Designing a nanobody against a stress responsive alpha/beta barrel protein

The target is a stress responsive alpha/beta barrel protein from Sphingobacteriaceae.

Target sequence: MNKELLHSVLFWLDPALPAEEVENFKGFFEELEKIPTVKKLQFGRAASTGERAVVDNSFTYSMVATFASLEDHDSYQEDDLHHRAIEKYSKYWTKVVVHDMLVI

Starting nanobody, numbered sequentially rather than by an antibody scheme: QVQLQESGGGLVQAGGSLRLSCAASGRTKSINEIAWFRQTPGKEREFVAAIDWHYYQALYADSVKGRLTISRGNAKNTVSLQMNVLKPDDTAVYYCAAIRYRGGIDTVYWGQGTQVTVSS

The two are predicted to dock like this:
């Protein structure tokens, strides 16, 4: 049986961006969710859950995409829409962290 | 199915700079990462720097941190390695590599290499 994959990405945007441009960055996720192999995509801003040693809420946006399989994730990465979305929005971020999880 | 061509190597005095370029062609959408490695005779290839093809985030070996910068090149499907404050120990053949991660398999495509020689 194929295990689902959760693709989690944290984005730190350029702190010099005006608030309007930070808001416009949502368009990146709106483009990515059109990719056929994306089963589900959720995105949002860092939450105010407290300042603790184990909490890193310093990111600007987080995204979690669900794929039915590793193959679907790999196809997503090679999709023309993925490359075009990256090309359009890559100027917005200064740091990215990815965590990929196979659901047990 | 990815071809790589390095350019920009040469002879330079210690303390000088060089800019290497790596041009990718073929199935470039399948690339996940472009990396630079270097090799001196009798030693294994040493990782220098990498840039993620999707997010353009860079990673550097400790030995070159602060002196070398990997970035997107000006031309499509190119990556640059700016090398500053060069030392004789930086003398090596520099290879670019394109790495594809698919189906749990890592596939590496290598360029032919470009010689960098740093003289005292």
């Amino acid at each position: 049986m194929n295990k689902e994959l959760l693709h989690s990405v944290l984005f730190w945007l350029d702190p010099a961006l005006p608030a309007e441009e930070v808001e416009n960055f949502k368009g990146f996720f709106e483009e990515l969710e059109k990719i056929p192999t994306v089963k589900k995509l959720q995105f949002g801003r860092a939450a105010s859950t407290g300042e603790r040693a184990v909490v890193d809420n310093s990111f600007t946006y987080s995204m979690v995409a669900t794929f039915a399989s590793l193959e679907d994730h790999d196809s997503y990465q090679e999709d023309d829409l993925h490359h075009r979305a990256i090309e359009k929005y890559s100027k917005y971020w200064t740091k990215v962290v990815v965590h990929d999880m196979l659901v047990i | 199915q990815v071809q790589l061509q390095e350019s920009g190597g040469g002879l330079v005095q210690a303390g000088g700079s060089l800019r290497l370029s790596c041009a990718a062609s073929g199935r470039t959408k399948s690339i996940n990462e472009i990396a630079w490695f270097r090799q001196t005779p009798g030693k294994e290839r040493e990782f220098v720097a990498a840039i993620d093809w999707h997010y353009y985030q860079a990673l550097y070996a400790d030995s070159v941190k602060g002196r070398l910068t990997i970035s997107r090149g000006n031309a499509k499907n190119t990556v640059s390695l700016q090398m500053n404050v060069l030392k004789p120990d930086d003398t090596a053949v520099y290879y670019c590599a394109a790495i594809r991660y698919r189906g749990g398999i890592d596939t590496v495509y290598w360029g032919q290499g470009t010689q960098v020689t740093v003289s005292s």

All structures and changes in binding described here are computed predictions, not measurements.

1. The first round makes Asn32Tyr/Tyr55Met. The binder's Asn32, in CDR1, only grazes target Gln77, while Tyr55, in CDR2, rests against a hydrophobic patch of target Phe11, Ile86, Trp93, Val96 and Val98. Predicted binding is far weaker, so the starting nanobody remains the working design. Met55 keeps most of these contacts, but Tyr32 finds no steady partner and the pose shifts. Methionine may replace a flat ring poorly, though either substitution could be responsible.

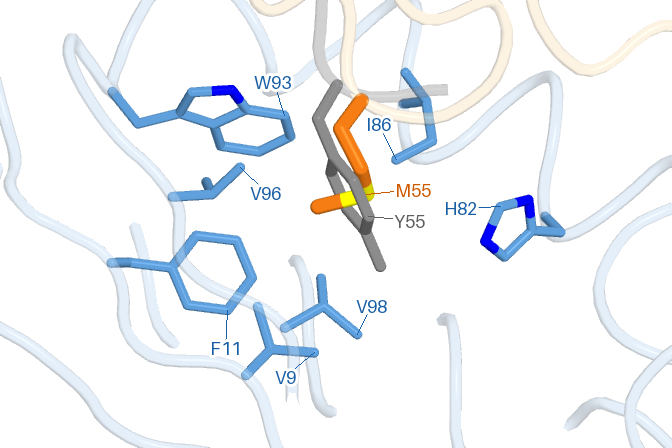
Tyr55Met is shown with the old side chain in gray, the new one in orange and target residues, including Phe11, Ile86 and Trp93, in blue. Dashes in these pictures mark polar contacts in a single prediction; the text goes by what most predictions agree on, which may be fewer bonds.

2. Arg102Asp/Gly104Ala alters CDR3. Arg102 forms salt bridges with target Glu71 and Glu78, lies against Asp74 and hydrogen-bonds to Ser75, whereas the binder's Gly104 has no stable contact. The variant ranks lower. Neither new residue engages the target, and the acidic helix that suits arginine probably repels aspartate.

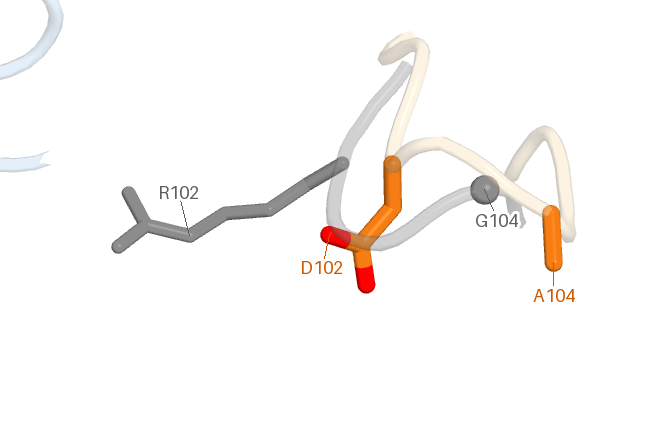
Arg102Asp/Gly104Ala is shown with the old binder laid onto the new pose and no target residue near enough to draw.

3. Tyr55Ser/Gly103Arg replaces the ring on the hydrophobic patch and a CDR3 glycine whose backbone hydrogen-bonds to target Asp74. Predicted binding weakens. Ser55 still touches target Trp93 and Val96 but misses the rest of the patch, and Arg103 loses the backbone bond and merely brushes target Leu70. Either loss could account for the decline.

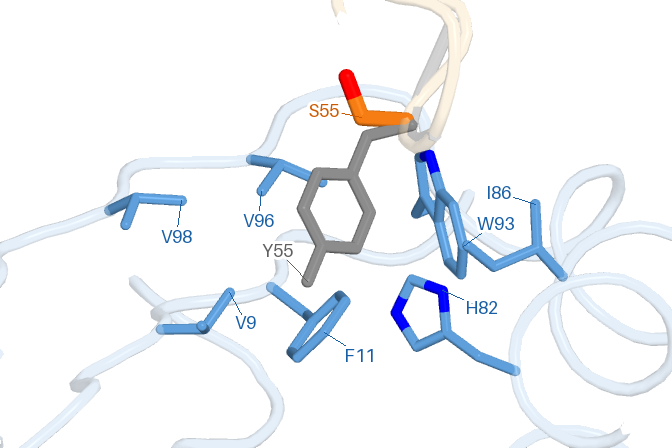
Tyr55Ser appears beside target Phe11, Ile86, Trp93 and Val96.

4. Tyr55Lys/Arg102Tyr changes the binder residues that meet the hydrophobic patch and target Glu71 and Glu78, respectively. This pair ranks far below the working design. The variant cannot be placed reliably on the target, so its contacts are unknown. Putting a charge among nonpolar groups while giving up salt bridges is a plausible cause.

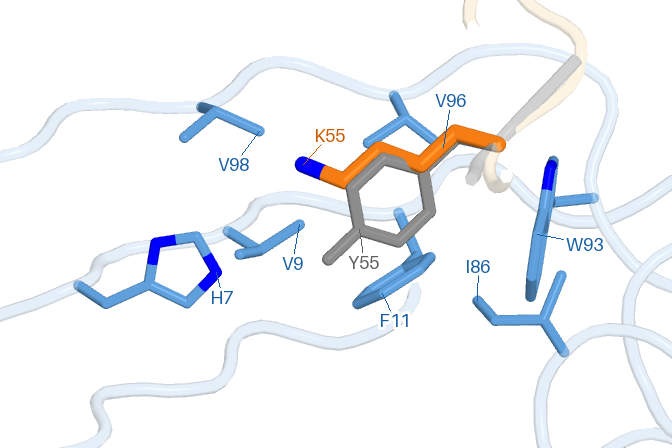
Tyr55Lys is laid onto the earlier design's pose, near target Phe11, Ile86 and Trp93.

5. Tyr55Phe/Gln57Glu removes the hydroxyl from the ring on the patch and puts a charge on a CDR2 residue that hydrogen-bonds to the backbone of target Val96. The result is weaker predicted binding. Both new residues keep the old contacts, which therefore do not explain it. Elsewhere, the binder loses a hydrogen bond to target Gln77 and one of its salt bridges to target Glu78.

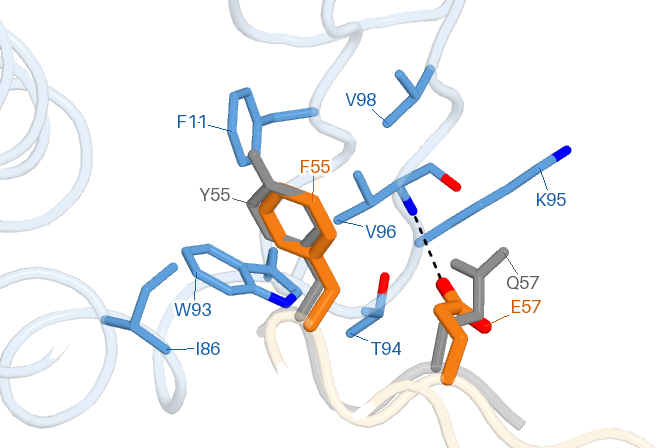
Tyr55Phe/Gln57Glu is drawn with target Phe11, Trp93, Lys95 and Val96.

6. His54Leu/Gln57Met changes two polar residues in CDR2. His54 hydrogen-bonds to target Gln77 and leans on His82, while the binder's Gln57 bonds to the target backbone at Val96. The variant ranks higher and becomes the working design. Leu54 now lies against target His82 and His83, and Met57 against target Thr94 and Lys95. Nonpolar packing appears to outweigh the lost hydrogen bonds, although this round cannot divide the credit.

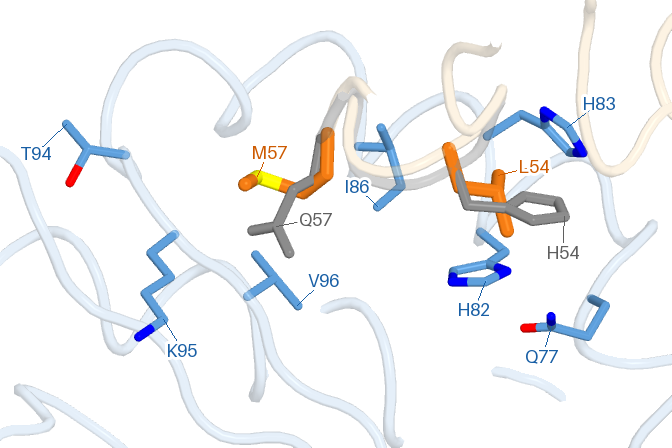
His54Leu/Gln57Met is shown among target Gln77, His82, His83, Thr94 and Lys95.

7. Next comes Lys29Tyr/Tyr55Trp. In CDR1, Lys29 forms a salt bridge with target Asp80 and both touches and makes a backbone hydrogen bond to target His83. Tyr55 covers the patch. Predicted binding is much weaker. Trp55 actually reaches further, adding target Val9 and Phe28, but Tyr29 lacks the salt bridge and Leu54 leaves target His83. The larger ring may disturb its neighbor, though its effect is not isolated.

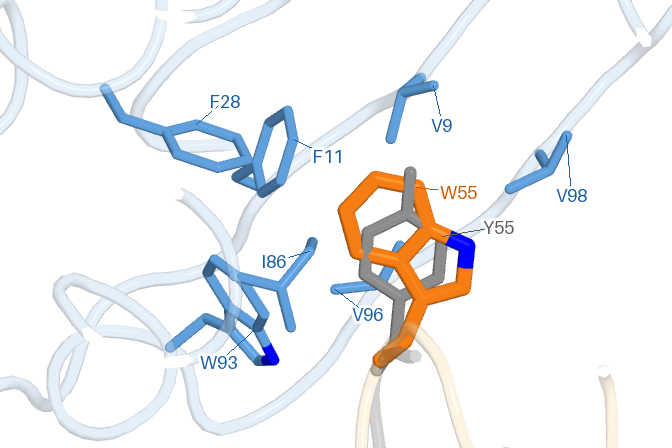
Tyr55Trp is seen with target Val9, Phe11, Phe28 and Trp93.

8. Tyr56Gly removes a CDR2 side chain that rests on target Ser90. Predicted binding is stronger, and the substitution is carried forward. Gly56 makes no lasting contact, and Leu54 leaves target His82 to sit against His83 and Ile86. Since glycine adds no contact itself, the gain may come from reduced bulk or extra backbone freedom that lets the loop settle.

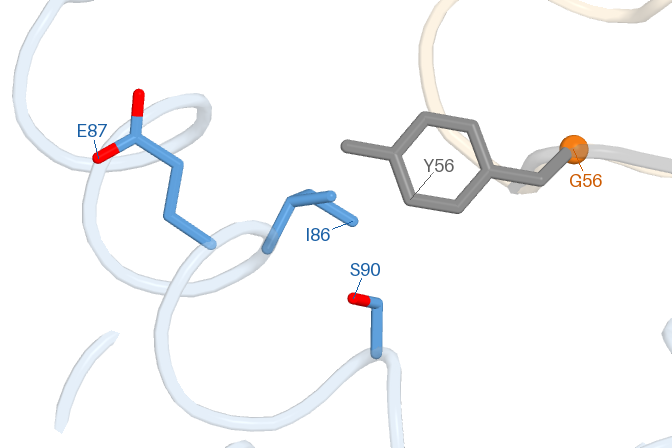
Tyr56Gly is drawn beside target Ile86, Glu87 and Ser90.

9. Leu54Tyr puts an aromatic ring in place of the leucine touching target His83 and Ile86. It ranks lower. Tyr54 hydrogen-bonds to the backbone of target Gln77 and contacts His82 and His83, but no longer meets Ile86. The new polar bond seems not to compensate for leucine's fit against this helix.

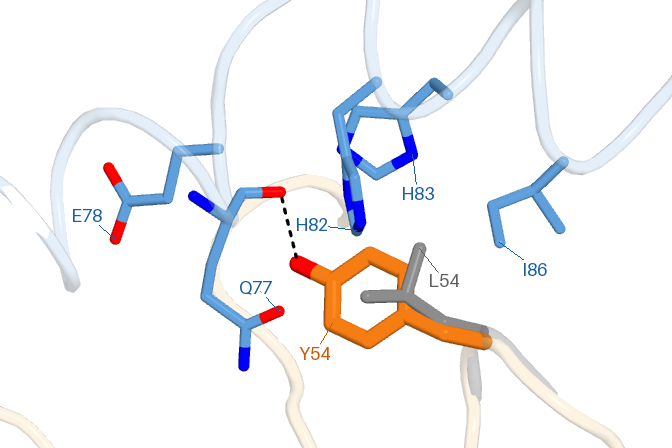
Leu54Tyr appears with target Gln77, His82, His83 and Ile86.

10. Tyr55Leu exchanges the ring lying on target Phe11, Ile86, Trp93 and Val96 for a branched aliphatic side chain. Binding is predicted to be weaker. Leu55 retains only target Trp93, through packing and a backbone hydrogen bond. This single substitution suggests that hydrophobicity is not enough, and that the patch calls for the reach and shape of a ring.

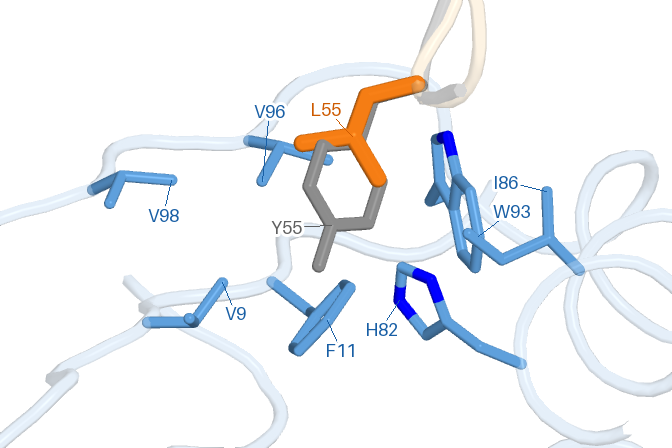
Leu at position 55, from Tyr55Leu, is shown with target Phe11, Ile86, Trp93 and Val96.

11. Met57Gln restores the original residue where methionine lies along target Thr94, Lys95 and Val96. The reversion ranks lower. Gln57 regains its hydrogen bond to the backbone of target Val96 but gives up Thr94. Methionine therefore helps in its own right, probably because its flexible, nonpolar chain fits well along this strand.

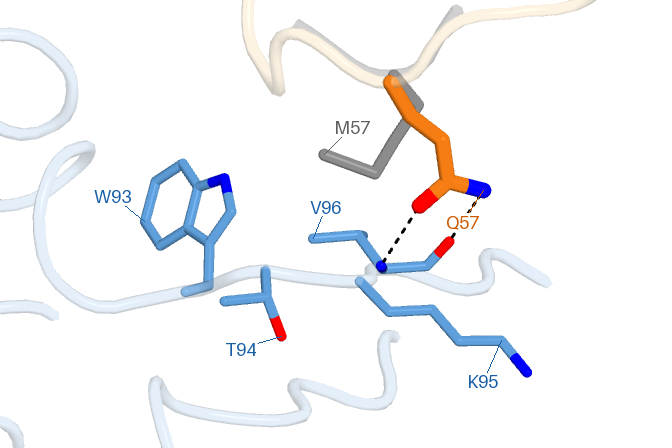
Met57Gln is drawn alongside target Trp93, Thr94, Lys95 and Val96.

12. Leu54Phe/Tyr55Gly enlarges the side chain on target His83 and Ile86 and removes the one on the hydrophobic patch. Predicted binding falls sharply. No dependable arrangement of the complex emerges, so contacts cannot be assigned. Leaving the patch uncovered is a likely cause, though phenylalanine may contribute.

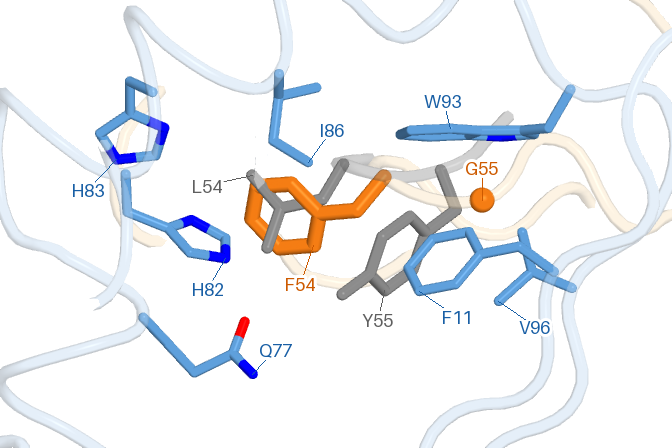
Leu54Phe/Tyr55Gly is shown with target Phe11, His83, Ile86 and Trp93.

13. Lys29Asn/Asp106Tyr replaces the lysine that meets target Asp80 and His83, together with a CDR3 aspartate that has no regular partner on the target. The pair ranks higher, and both substitutions enter the working design. Asn29 loses the salt bridge but keeps the backbone bond to target His83, and adds hydrogen bonds to His83 and the backbone of Glu78. Its short amide plausibly suits this polar site. Tyr106 makes no steady contact, yet an indirect contribution cannot be excluded.

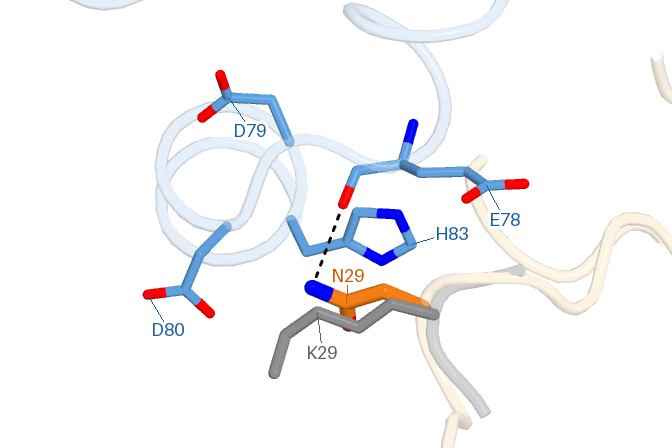
Lys29Asn appears among target Glu78, Asp79, Asp80 and His83.

14. Ser30Tyr/Leu54Pro changes a CDR1 serine that skims target Glu78 and the leucine on target His83 and Ile86. Predicted binding is weaker. Tyr30 settles against target Glu78, while Pro54 trades target His83 for His82, and Asn29 loses a hydrogen bond to that same His83. Proline may constrain CDR2 unfavorably, but the two effects cannot be separated.

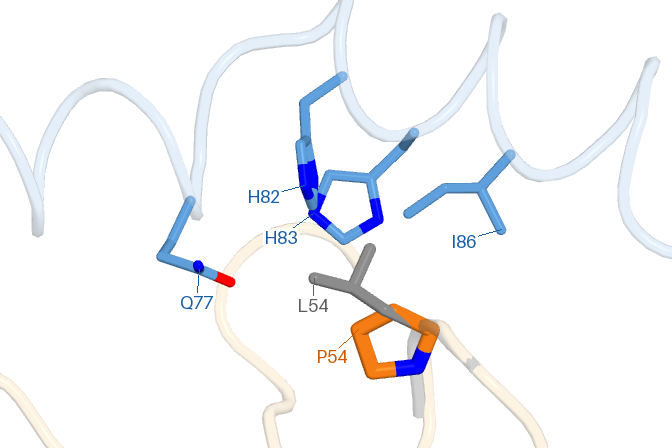
Leu54Pro is seen beside target Gln77, His82, His83 and Ile86.

15. Asn29Arg/Leu54His alters two binder residues that share target His83, the first also touching Glu78 and the second Ile86. The variant ranks far lower. Arg29 forms a salt bridge with target Asp80 but makes none of asparagine's hydrogen bonds, and His54 contacts target His82 and Ile86. A looser hold on target His83 from both positions may explain the drop.

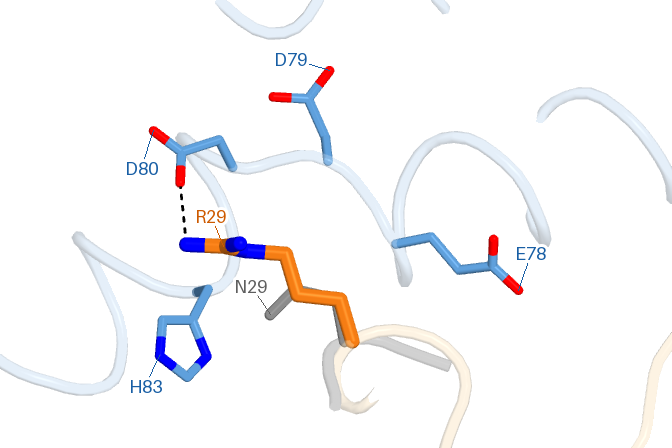
Asn29Arg is drawn with target Glu78, Asp79, Asp80 and His83.

16. Tyr55Ser, this time alone, replaces the ring that contacts target Phe11, Ile86, Trp93 and Val96. Much weaker predicted binding follows. Ser55 preserves the backbone hydrogen bond to target Trp93 but packs only against Val96, and a new bond from binder Arg72 to target Ser90 does not make up the difference. Because the backbone bond survives, the loss points to the side chain's coverage of the patch.

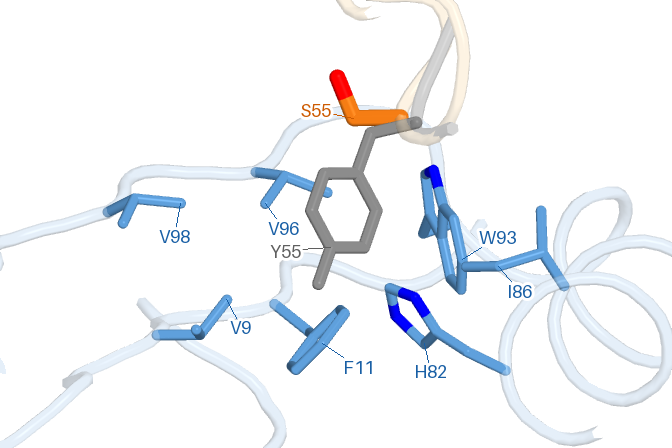
Tyr55Ser is shown near target Phe11, Ile86, Trp93 and Val96.

17. Leu54Ile swaps the leucine against target His83 and Ile86 for its isomer. The variant ranks far below the working design. Ile54 touches target Gln77 and Ile86 but not His83, which also loses its bond to the backbone of binder Asn29. Isoleucine branches closer to the main chain, so shape seems to matter here even when size and hydrophobicity are matched.

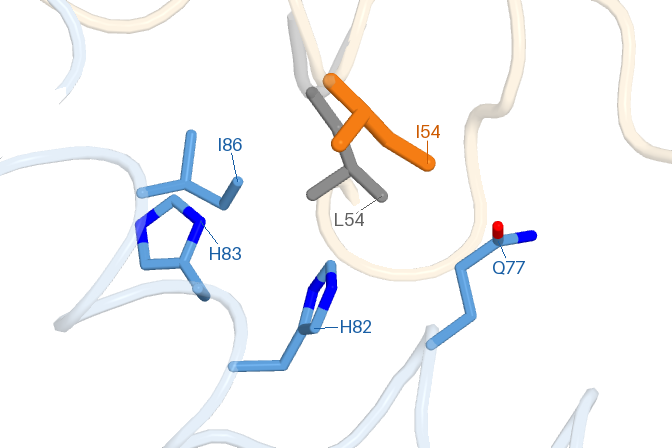
Leu54Ile appears beside target Gln77, His82, His83 and Ile86.

18. Asn29Lys/Leu54Arg places positive charges where asparagine bonds to target Glu78 and His83 and leucine meets target His83 and Ile86. Predicted binding is far weaker. Lys29 recovers its salt bridge with target Asp80, while Arg54 leaves both of leucine's partners for target Gln77 and His82. Lost nonpolar packing and the missing amide hydrogen bonds may both contribute.

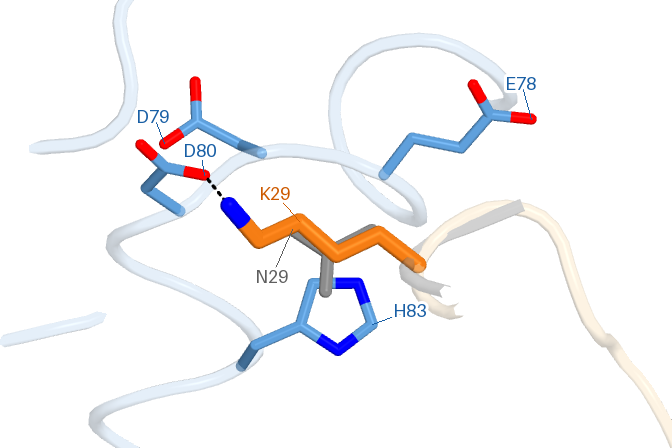
Asn29Lys is seen with target Glu78, Asp79, Asp80 and His83.

19. Arg27Asn shortens and neutralizes a CDR1 residue in only glancing contact with target Glu78. The ranking is essentially unchanged, and the working design keeps Arg27. Asn27 has no persistent contact, consistent with a position that contributes little to the interface.

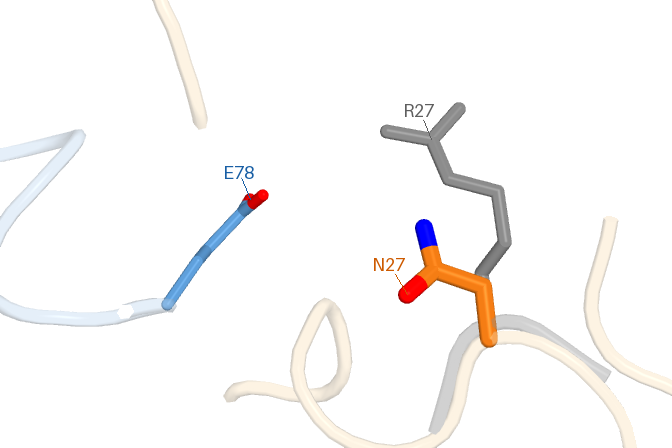
Arg27Asn is drawn with target Glu78.

The best design overall is the one from round 13, which carries Lys29Asn/His54Leu/Tyr56Gly/Gln57Met/Asp106Tyr. It ranks far higher than the starting nanobody, and its interface is predicted with confidence.

Final sequence: QVQLQESGGGLVQAGGSLRLSCAASGRTNSINEIAWFRQTPGKEREFVAAIDWLYGMALYADSVKGRLTISRGNAKNTVSLQMNVLKPDDTAVYYCAAIRYRGGIYTVYWGQGTQVTVSS

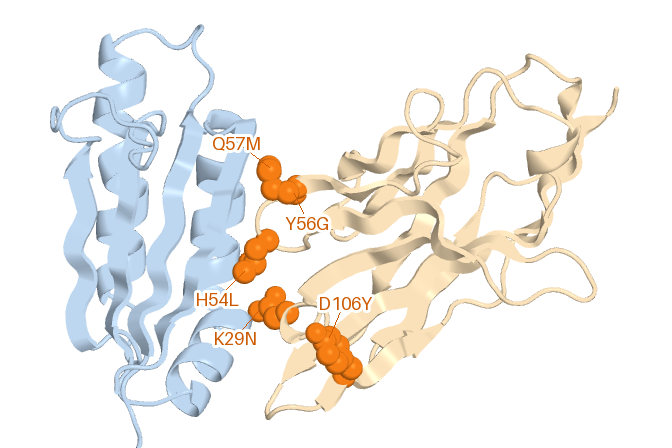
The whole final complex is shown with the target in pale blue, the binder in pale orange and the side chains that differ from the start as orange spheres.

Against this target, the predictions favor a closely fitted, largely nonpolar CDR2. Binder position 55 needs a side chain that covers target Phe11, Ile86, Trp93 and Val96, and no variant that replaces its tyrosine ranks as well, although phenylalanine and tryptophan appear only in pairs. Position 54 favors leucine, which spans target His83 and Ile86. Glycine is preferred to tyrosine at position 56, and methionine to glutamine at position 57, along the target strand from Thr94 to Val96.

Around this core, the predictions favor polar partners. Binder Asn29, introduced together with Tyr106, hydrogen-bonds to target Glu78 and His83. In CDR3, Arg100 and Arg102 supply positive charge to the target's acidic helix, and the backbone of Gly103 bonds to target Asp74. The changes to avoid are smaller side chains at position 55 and isoleucine or tyrosine at position 54. On the less direct evidence of paired substitutions, so are a positive charge at either position and the loss of Arg102.